Scientist: What is the starting design, and how does it sit on its target?
The target is a dinitrogenase iron-molybdenum cofactor biosynthesis domain-containing protein from Methanomassiliicoccales: MEADKPRMTLDGYYHWISVNGERYEMDVIIHRDGSVTERFEELSIPYKYGFHIPLSEAELDFLKQEKPKKVIIGCGYKGMMDLTLGAKEFMKSFDYVAKTTQDAIQIINEGKEQDFVAIMHVKC
The binder is an antibody Fv: VH: EVQLQQSGVELVRAGSSVKMSCKASGYTFTLYQMNWVKQRPGQGLEWIGYNNPVNGPSTYNEKFKGKTTLTVDKSSNTAYMQLRSLTSEDSAVYFCARDNYRLSDGALDYWGQGTTLTVSS VL: DIQMTQIPSSLSASLGDRVSISCRASQDIYEDLNWYQQKPDGTIKLLIYFADKLHSGVPSRFSGSGSGTDYSLTISNLEQEDIATYFCQQFDKDTITFGGGTKLEIK

The two are predicted to dock like this:
């Protein structure tokens, strides 16, 4: 029996996200195994425009190794994190959704798909 | 230690141009945006714009478009501001300030000491 | 553009006092508000970011609060070194706007 990933409970508000009661005040990756690490946002700084750091393809290579059934992208509580053109092209190989971070939290909490990776932007 | 060292006092004639510098040290220059701020004597702070030190397009407060050009030299960790067609209204102290996205977008966590510009007629 | 109204423009207080400075935005800025101190010699430093978070090295007698359109900076137990002009600053998507400043003097 493959170990079942525990059902996740997320909460959050502008500038933070909580994953199973543990609070993070920066952007995070929720890995396929349920572990949480900090987003490598600095890899997307070359794509920055104005005050906005998008999600670029430079951050996405780890998805080739994890091969999740679904990718959930929280684009910020105001929905302001864009995907670069290269990121959109990269993501054609994946079943993904890109929503506000509030909506992404709701999707994960509903639990209809447990085999996922999430990338969660916690600011604009 | 993060430091922003600005170039010295400028005394220039109306109608001319001036270029001032802001040399950064103590951090990875290309990870942080540099902002510029104007302060006329006895007055408040007025944001001019910023330059992204990696890929370079500047964004300007609309009031300063056409007046200013913001550039960087990544090899020397130095940001520059050029002001053109100077008038007495350009007499002010000009600050560079680092934007630290890890704190909050638009949080200017370290400031240069300021460059005083006096425009004579 | 978002307008920032800072009140009062000047303030006189005694050592040891508790003082508060108000900053109002013309629309909701979602706690994207920072506070700066400009000393009499002209040097500027960040005090508070994201409405209520204390920047590294800033004494705990400084605090920020607020939400929506209304924000304040509070200095408890006022000290001589707190003589300065204080500015609020908002961040919007593409722009930075400062309040008009509050000059703090000691009686």
């Amino acid at each position: 029996m493959e170990a079942d990933k525990p059902r996740m409970t997320l909460d959050g508000y502008y500038h933070w996200i909580s994953v199973n009661g543990e609070r993070y005040e920066m952007d995070v990756i929720i890995h396929r195994d349920g572990s949480v690490t900090e987003r490598f946002e600095e890899l997307s700084i070359p794509y920055k425009y104005g005050f906005h750091i998008p999600l670029s393809e430079a951050e996405l290579d780890f998805l080739k190794q994890e091969k999740p059934k679904k990718v959930i992208i929280g684009c910020g509580y105001k929905g302001m994190m864009d995907l670069t053109l290269g990121a959109k092209e990269f993501m054609k190989s994946f079943d993904y959704v890109a929503k506000t971070t509030q909506d992404a939290i709701q999707i994960i909490n509903e639990g209809k798909e447990q085999d996922f990776v999430a990338i969660m932007h916690v600011k604009c | 230690e993060v430091q922003l060292q600005q170039s010295g006092v400028e005394l220039v004639r109306a109608g001319s141009s001036v270029k001032m510098s802001c040399k950064a040290s103590g951090y990875t220059f290309t990870l942080y945006q540099m902002n510029w701020v104007k302060q006329r004597p006895g007055q408040g702070l007025e944001w001019i714009g910023y330059n992204n030190p990696v890929n370079g397009p500047s964004t300007y407060n609309e009031k300063f478009k056409g007046k200013t050009t913001l550039t960087v030299d990544k090899s020397s960790n130095t940001a520059y501001m050029q002001l053109r067609s100077l008038t007495s209204e350009d007499s002010a102290v000009y600050f560079c300030a680092r934007d630290n996205y890890r704190l909050s977008d638009g949080a200017l966590d370290y400031w240069g000491q300021g460059t005083t510009l006096t425009v004579s007629s | 553009d978002i307008q920032m109204t800072q009140i009062p423009s000047s303030l006189s207080a005694s050592l040891g006092d508790r003082v508060s400075i108000s900053c109002r935005a013309s629309q909701d800025i979602y706690e994207d508000l920072n506070w700066y101190q400009q000393k009499p010699d002209g040097t500027i430093k960040l005090l508070i970011y994201f409405a209520d978070k204390l920047h590294s090295g800033v004494p705990s007698r400084f605090s920020g609060s607020g939400s929506g359109t209304d924000y304040s900076l509070t200095i408890s137990n006022l000290e001589q070194e707190d003589i300065a002009t204080y500015f609020c600053q908002q961040f919007d998507k593409d722009t930075i706007t400062f309040g008009g400043g509050t000059k703090l003097e000691i009686k």

Colleague: All structures and outcomes here come from a prediction model rather than measurement, so real binding may differ. Numbering is sequential along each chain. Binder residues are marked HC (heavy chain) or LC (light chain), and unmarked ones belong to the target.

Target Phe51 lies between the chains, against HC Trp47, HC Tyr50, HC Asp99, LC Phe91 and LC Ile96. In CDR-H3, HC Tyr101 rests on Glu41, Ile45 and Ile53, while HC Arg102 forms a salt bridge with Glu38. The light chain covers Tyr14, His15 and Lys78.

Scientist: What does LC Phe91→Leu do?

Colleague: It is predicted to be tolerated. Leucine at this CDR-L3 position meets Phe51 as phenylalanine does, so the contact apparently needs no aromatic ring. The starting design remains the template, the best so far, on which each change is made.

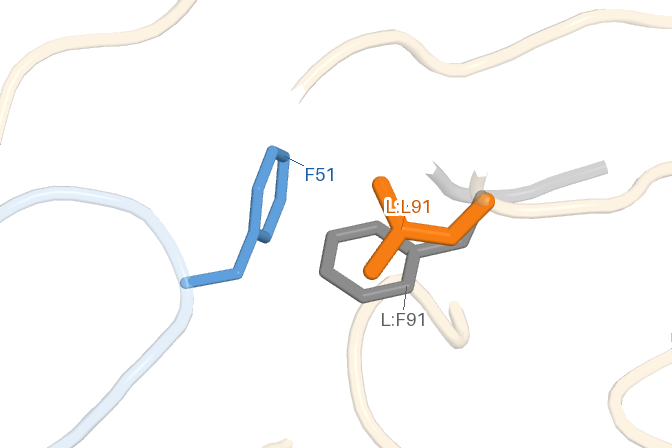
LC Phe91→Leu beside Phe51, with the old side chain gray, the new one orange and the target blue. The close-ups each come from a single predicted structure, whose polar contacts are dashed; a bond that most other predictions lack is treated as absent in the text.

Scientist: And HC Asn55→Ile, in CDR-H2?

Colleague: That is expected neither to help nor to hurt. Asparagine only grazes Pro46, whereas isoleucine settles against it, but the added nonpolar contact brings no clear benefit. The template stays.

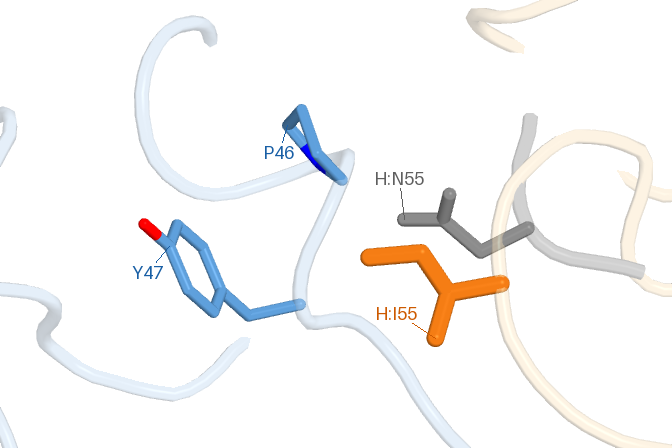
HC Asn55→Ile with target Pro46 and Tyr47.

Scientist: What about LC Lys93→Thr?

Colleague: Predicted binding is about the same, so the template stands. Both residues lie against His52 and Met80, suggesting that this CDR-L3 site can do without a positive charge.

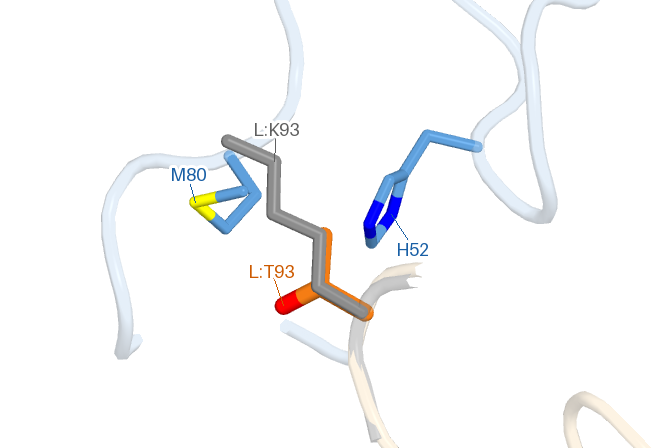
LC Lys93→Thr with target His52 and Met80.

Scientist: How does LC Phe50→Tyr fare?

Colleague: This design is expected to be a weaker binder and is set aside. The CDR-L2 ring keeps His15 but trades Tyr14 for Lys123. The added hydroxyl may favor a more polar neighbor at the cost of an aromatic contact.

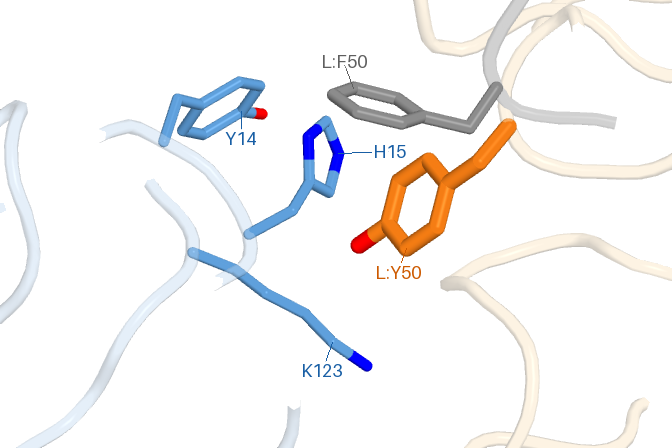
LC Phe50→Tyr with target Tyr14, His15 and Lys123.

Scientist: And the opposite swap in CDR-H3, HC Tyr101→Phe?

Colleague: It is predicted to be tolerated, without displacing the template. The ring still covers Glu41, Ile45 and Ile53, and the backbone still hydrogen-bonds to Lys123, so the hydroxyl seems dispensable. New links from HC Gln33 to Lys48 and HC Arg102 to Glu42 yield no net gain.

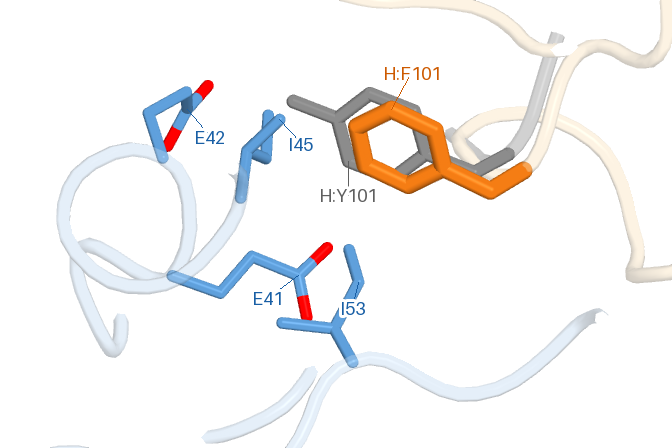
HC Tyr101→Phe with target Glu41, Glu42, Ile45 and Ile53.

Scientist: What happens with LC Lys93→Tyr?

Colleague: Little difference is expected. Tyrosine keeps His52 and reaches Cys124 instead of Met80, while HC Asp99 loses touch with Phe51. The site appears to accept quite different side chains, and the template keeps lysine.

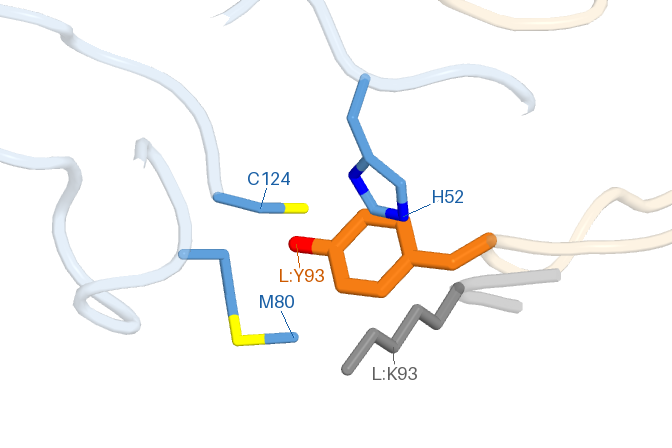
LC Lys93→Tyr with target His52, Met80 and Cys124.

Scientist: What about HC Gln33→Ser, in CDR-H1?

Colleague: That change is predicted to be advantageous and enters the template. Glutamine leans against Lys48, whereas serine hydrogen-bonds to it. HC Tyr50 also gains a hydrogen bond to the Phe51 backbone. A short polar side chain may let this target loop settle closer.

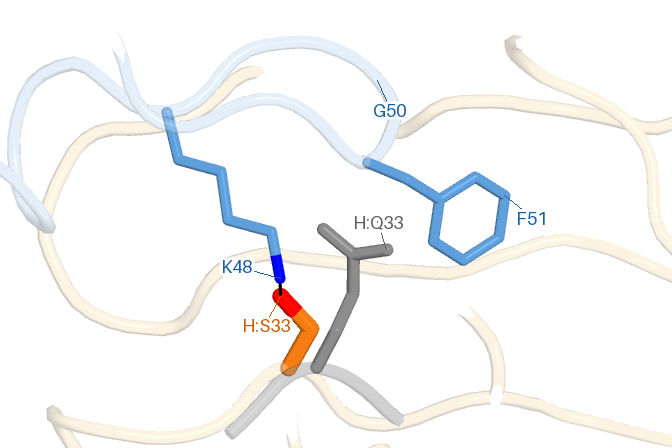
HC Gln33→Ser with target Lys48, Gly50 and Phe51.

Scientist: On that template, what does LC Phe91→Ala do?

Colleague: It is expected to help, and is carried forward. Here the phenylalanine only brushes Cys124, while alanine sits against Phe51. The HC Leu103 backbone gains a hydrogen bond to Lys123, LC Phe50 also meets Lys123, and LC Tyr30 reaches Cys124. In exchange, the new HC Tyr50 bond disappears and LC Asp32 lets go of Tyr14. Removing bulk may let the interface reseat. Leucine perhaps removes too little, though its template was different.

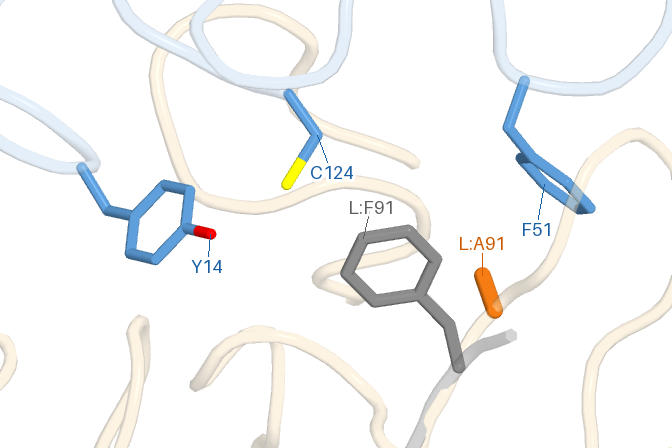
LC Phe91→Ala with target Tyr14, Phe51 and Cys124.

Scientist: And LC Tyr30→Thr, in CDR-L1?

Colleague: A weaker binder is expected, so tyrosine stays. Its ring spans Tyr14, Lys78 and Cys124, while threonine reaches only Lys78, albeit with a hydrogen bond. LC Asp32 regains Tyr14, but HC Leu103 and LC Phe50 lose Lys123. Threonine is probably too small to cover this patch.

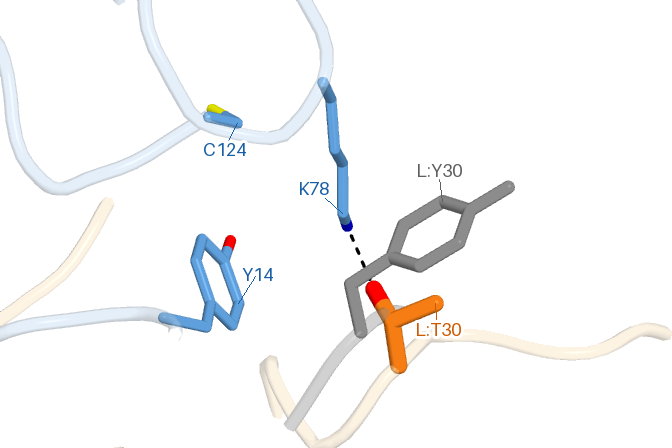
LC Tyr30→Thr with target Tyr14, Lys78 and Cys124.

Scientist: What about LC Tyr30→Arg?

Colleague: It is predicted to be very damaging and is not kept. Arginine merely skims Lys78 and Met80, and the same two Lys123 contacts go, although HC Asp105 gains His52 and LC Phe50 gains Tyr14. Length seems no substitute for the ring, and a positive charge near Lys78 may add repulsion.

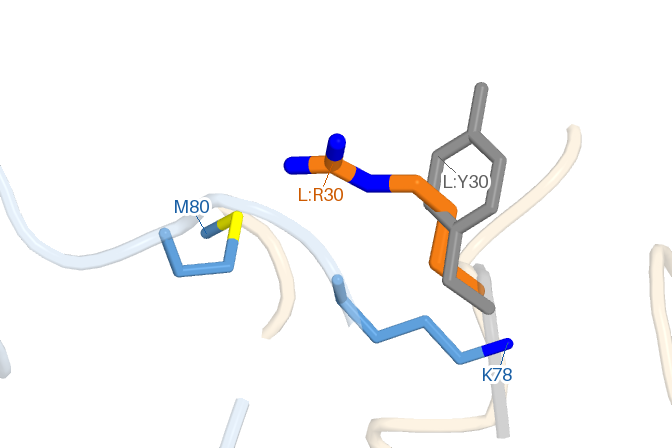
LC Tyr30→Arg with target Lys78 and Met80, the old binder overlaid on the new pose.

Scientist: How does HC Arg102→Leu come out?

Colleague: It is expected to hurt badly, leaving the template unchanged. The Glu38 salt bridge vanishes, and leucine makes only glancing contact with Lys123. HC Leu103 loses its bond to Lys123 and LC Tyr30 loses Cys124, which new LC Lys93 contacts with Met80 and Asp82 do not offset. A nonpolar side chain probably suits these charged surroundings poorly.

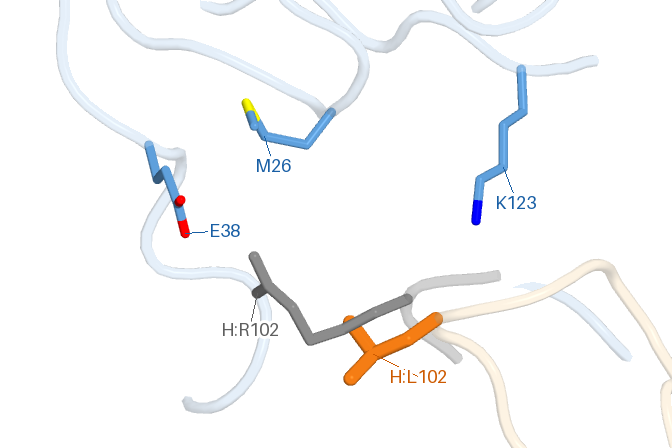
HC Arg102→Leu with target Met26, Glu38 and Lys123.

Scientist: And HC Pro57→Lys, in CDR-H2?

Colleague: This design is expected to be a stronger binder and becomes the template. Neither residue holds a lasting contact with the target, so direct contacts don't explain it. Nearby, HC Val54 gains Ile45, and HC Asn55 hydrogen-bonds to the Pro46 backbone. Replacing the rigid proline may let the loop fit that helix better.

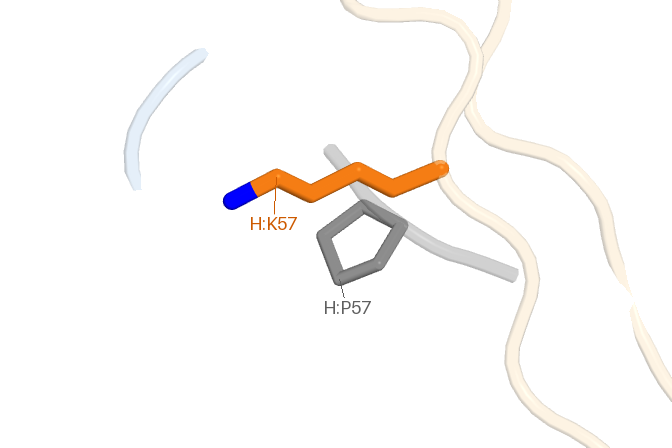
HC Pro57→Lys, with no target residue near enough to draw.

Scientist: What does HC Asp99→Glu do?

Colleague: It is predicted to be advantageous, and the template takes it on. Both acids form a salt bridge from CDR-H3 to Lys48 and touch Phe51, while LC Lys93 loses His52 in the new design. The contacts show no obvious gain, but the longer side chain may improve the bridge's geometry.

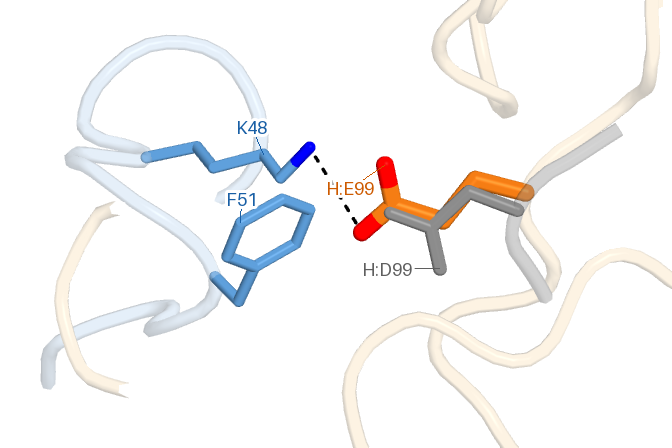
HC Asp99→Glu with target Lys48 and Phe51.

Scientist: And HC Glu99→Gln?

Colleague: A much weaker binder is expected, so glutamate stays. Glutamine keeps Phe51 but loses the Lys48 salt bridge, and the backbone bond to Lys123 shifts from HC Leu103 to HC Arg102. Since the two side chains are nearly the same size, charge is the likely cause.

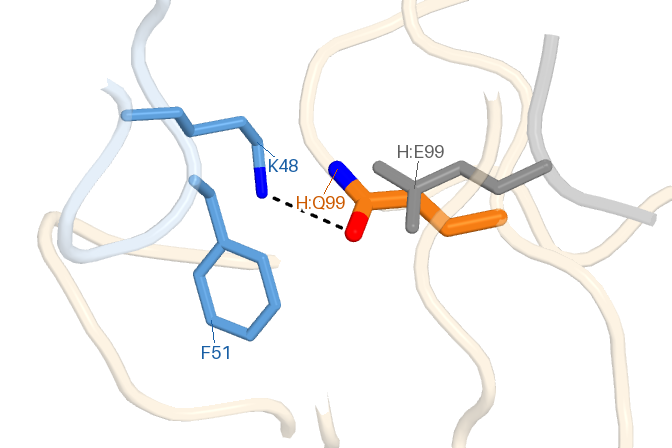
HC Glu99→Gln with target Lys48 and Phe51.

Scientist: What about LC Glu31→Gln, in CDR-L1?

Colleague: That is predicted to be tolerated, with no change of template. A hydrogen bond to Tyr13 gives way to faint contact with Tyr13 and Tyr14, suggesting that neither the bond nor the charge contributes much.

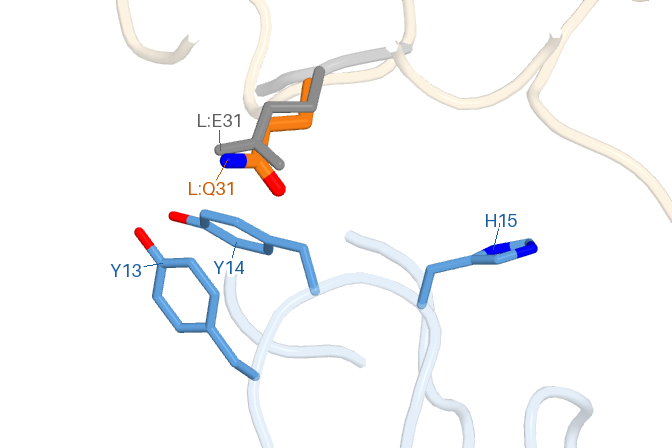
LC Glu31→Gln with target Tyr13, Tyr14 and His15.

Scientist: And HC Tyr101→Gly?

Colleague: It is predicted to be severely damaging and is dropped. Ring contacts with Glu41, Ile45 and Ile53 and the backbone bond to Lys123 dwindle to light touches on Ile53 and Lys123. HC Asn52 and HC Val54 lose Ile45, and HC Asn55 loses Pro46. HC Arg102 picks up Glu41 and Lys123 without compensating. The ring probably steadies both heavy-chain loops against the target.

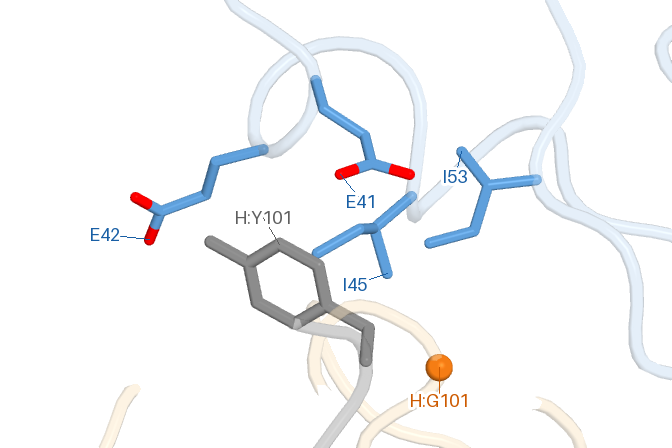
HC Tyr101→Gly with target Glu41, Glu42, Ile45 and Ile53.

Scientist: Which design is best overall?

Colleague: The one carrying HC Gln33→Ser + HC Pro57→Lys + HC Asp99→Glu + LC Phe91→Ala. It is expected to be a much stronger binder than the start, and its interface is predicted with confidence.
Its sequence is: VH: EVQLQQSGVELVRAGSSVKMSCKASGYTFTLYSMNWVKQRPGQGLEWIGYNNPVNGKSTYNEKFKGKTTLTVDKSSNTAYMQLRSLTSEDSAVYFCARENYRLSDGALDYWGQGTTLTVSS VL: DIQMTQIPSSLSASLGDRVSISCRASQDIYEDLNWYQQKPDGTIKLLIYFADKLHSGVPSRFSGSGSGTDYSLTISNLEQEDIATYFCQQADKDTITFGGGTKLEIK

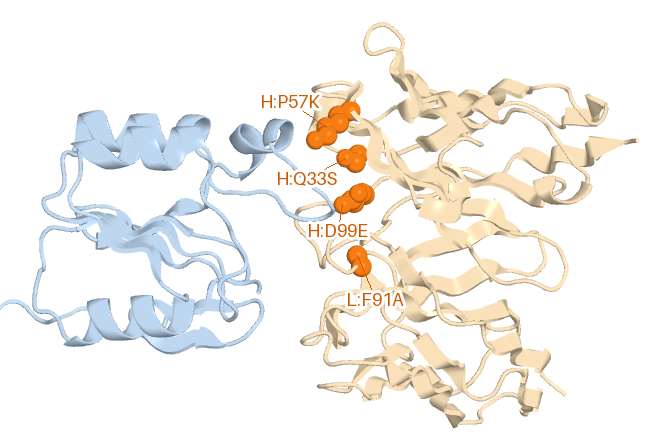
The final complex, with the target pale blue, the binder pale orange and side chains that differ from the start as orange spheres.

Scientist: So what does this target want from a binder?

Colleague: The predictions favor meeting Lys48 with an acid at HC 99, preferably glutamate, and a small hydrogen-bonding serine at HC 33. They favor enclosing Phe51 with HC Trp47, HC Tyr50, LC Ile96 and a small residue at LC 91. Aromatic rings are preferred at HC 101, over Ile45 and Ile53, and at LC 30, over Tyr14 and Lys78. Lysine is favored over proline at HC 57, probably indirectly, and arginine over leucine at HC 102, although its Glu38 bridge is not evident in the final interface.

HC 55, LC 31 and LC 93 appear more forgiving. The changes to avoid, by these predictions, are neutralizing HC 99, stripping the ring from HC 101 or LC 30, making HC 102 nonpolar and adding a hydroxyl to LC Phe50.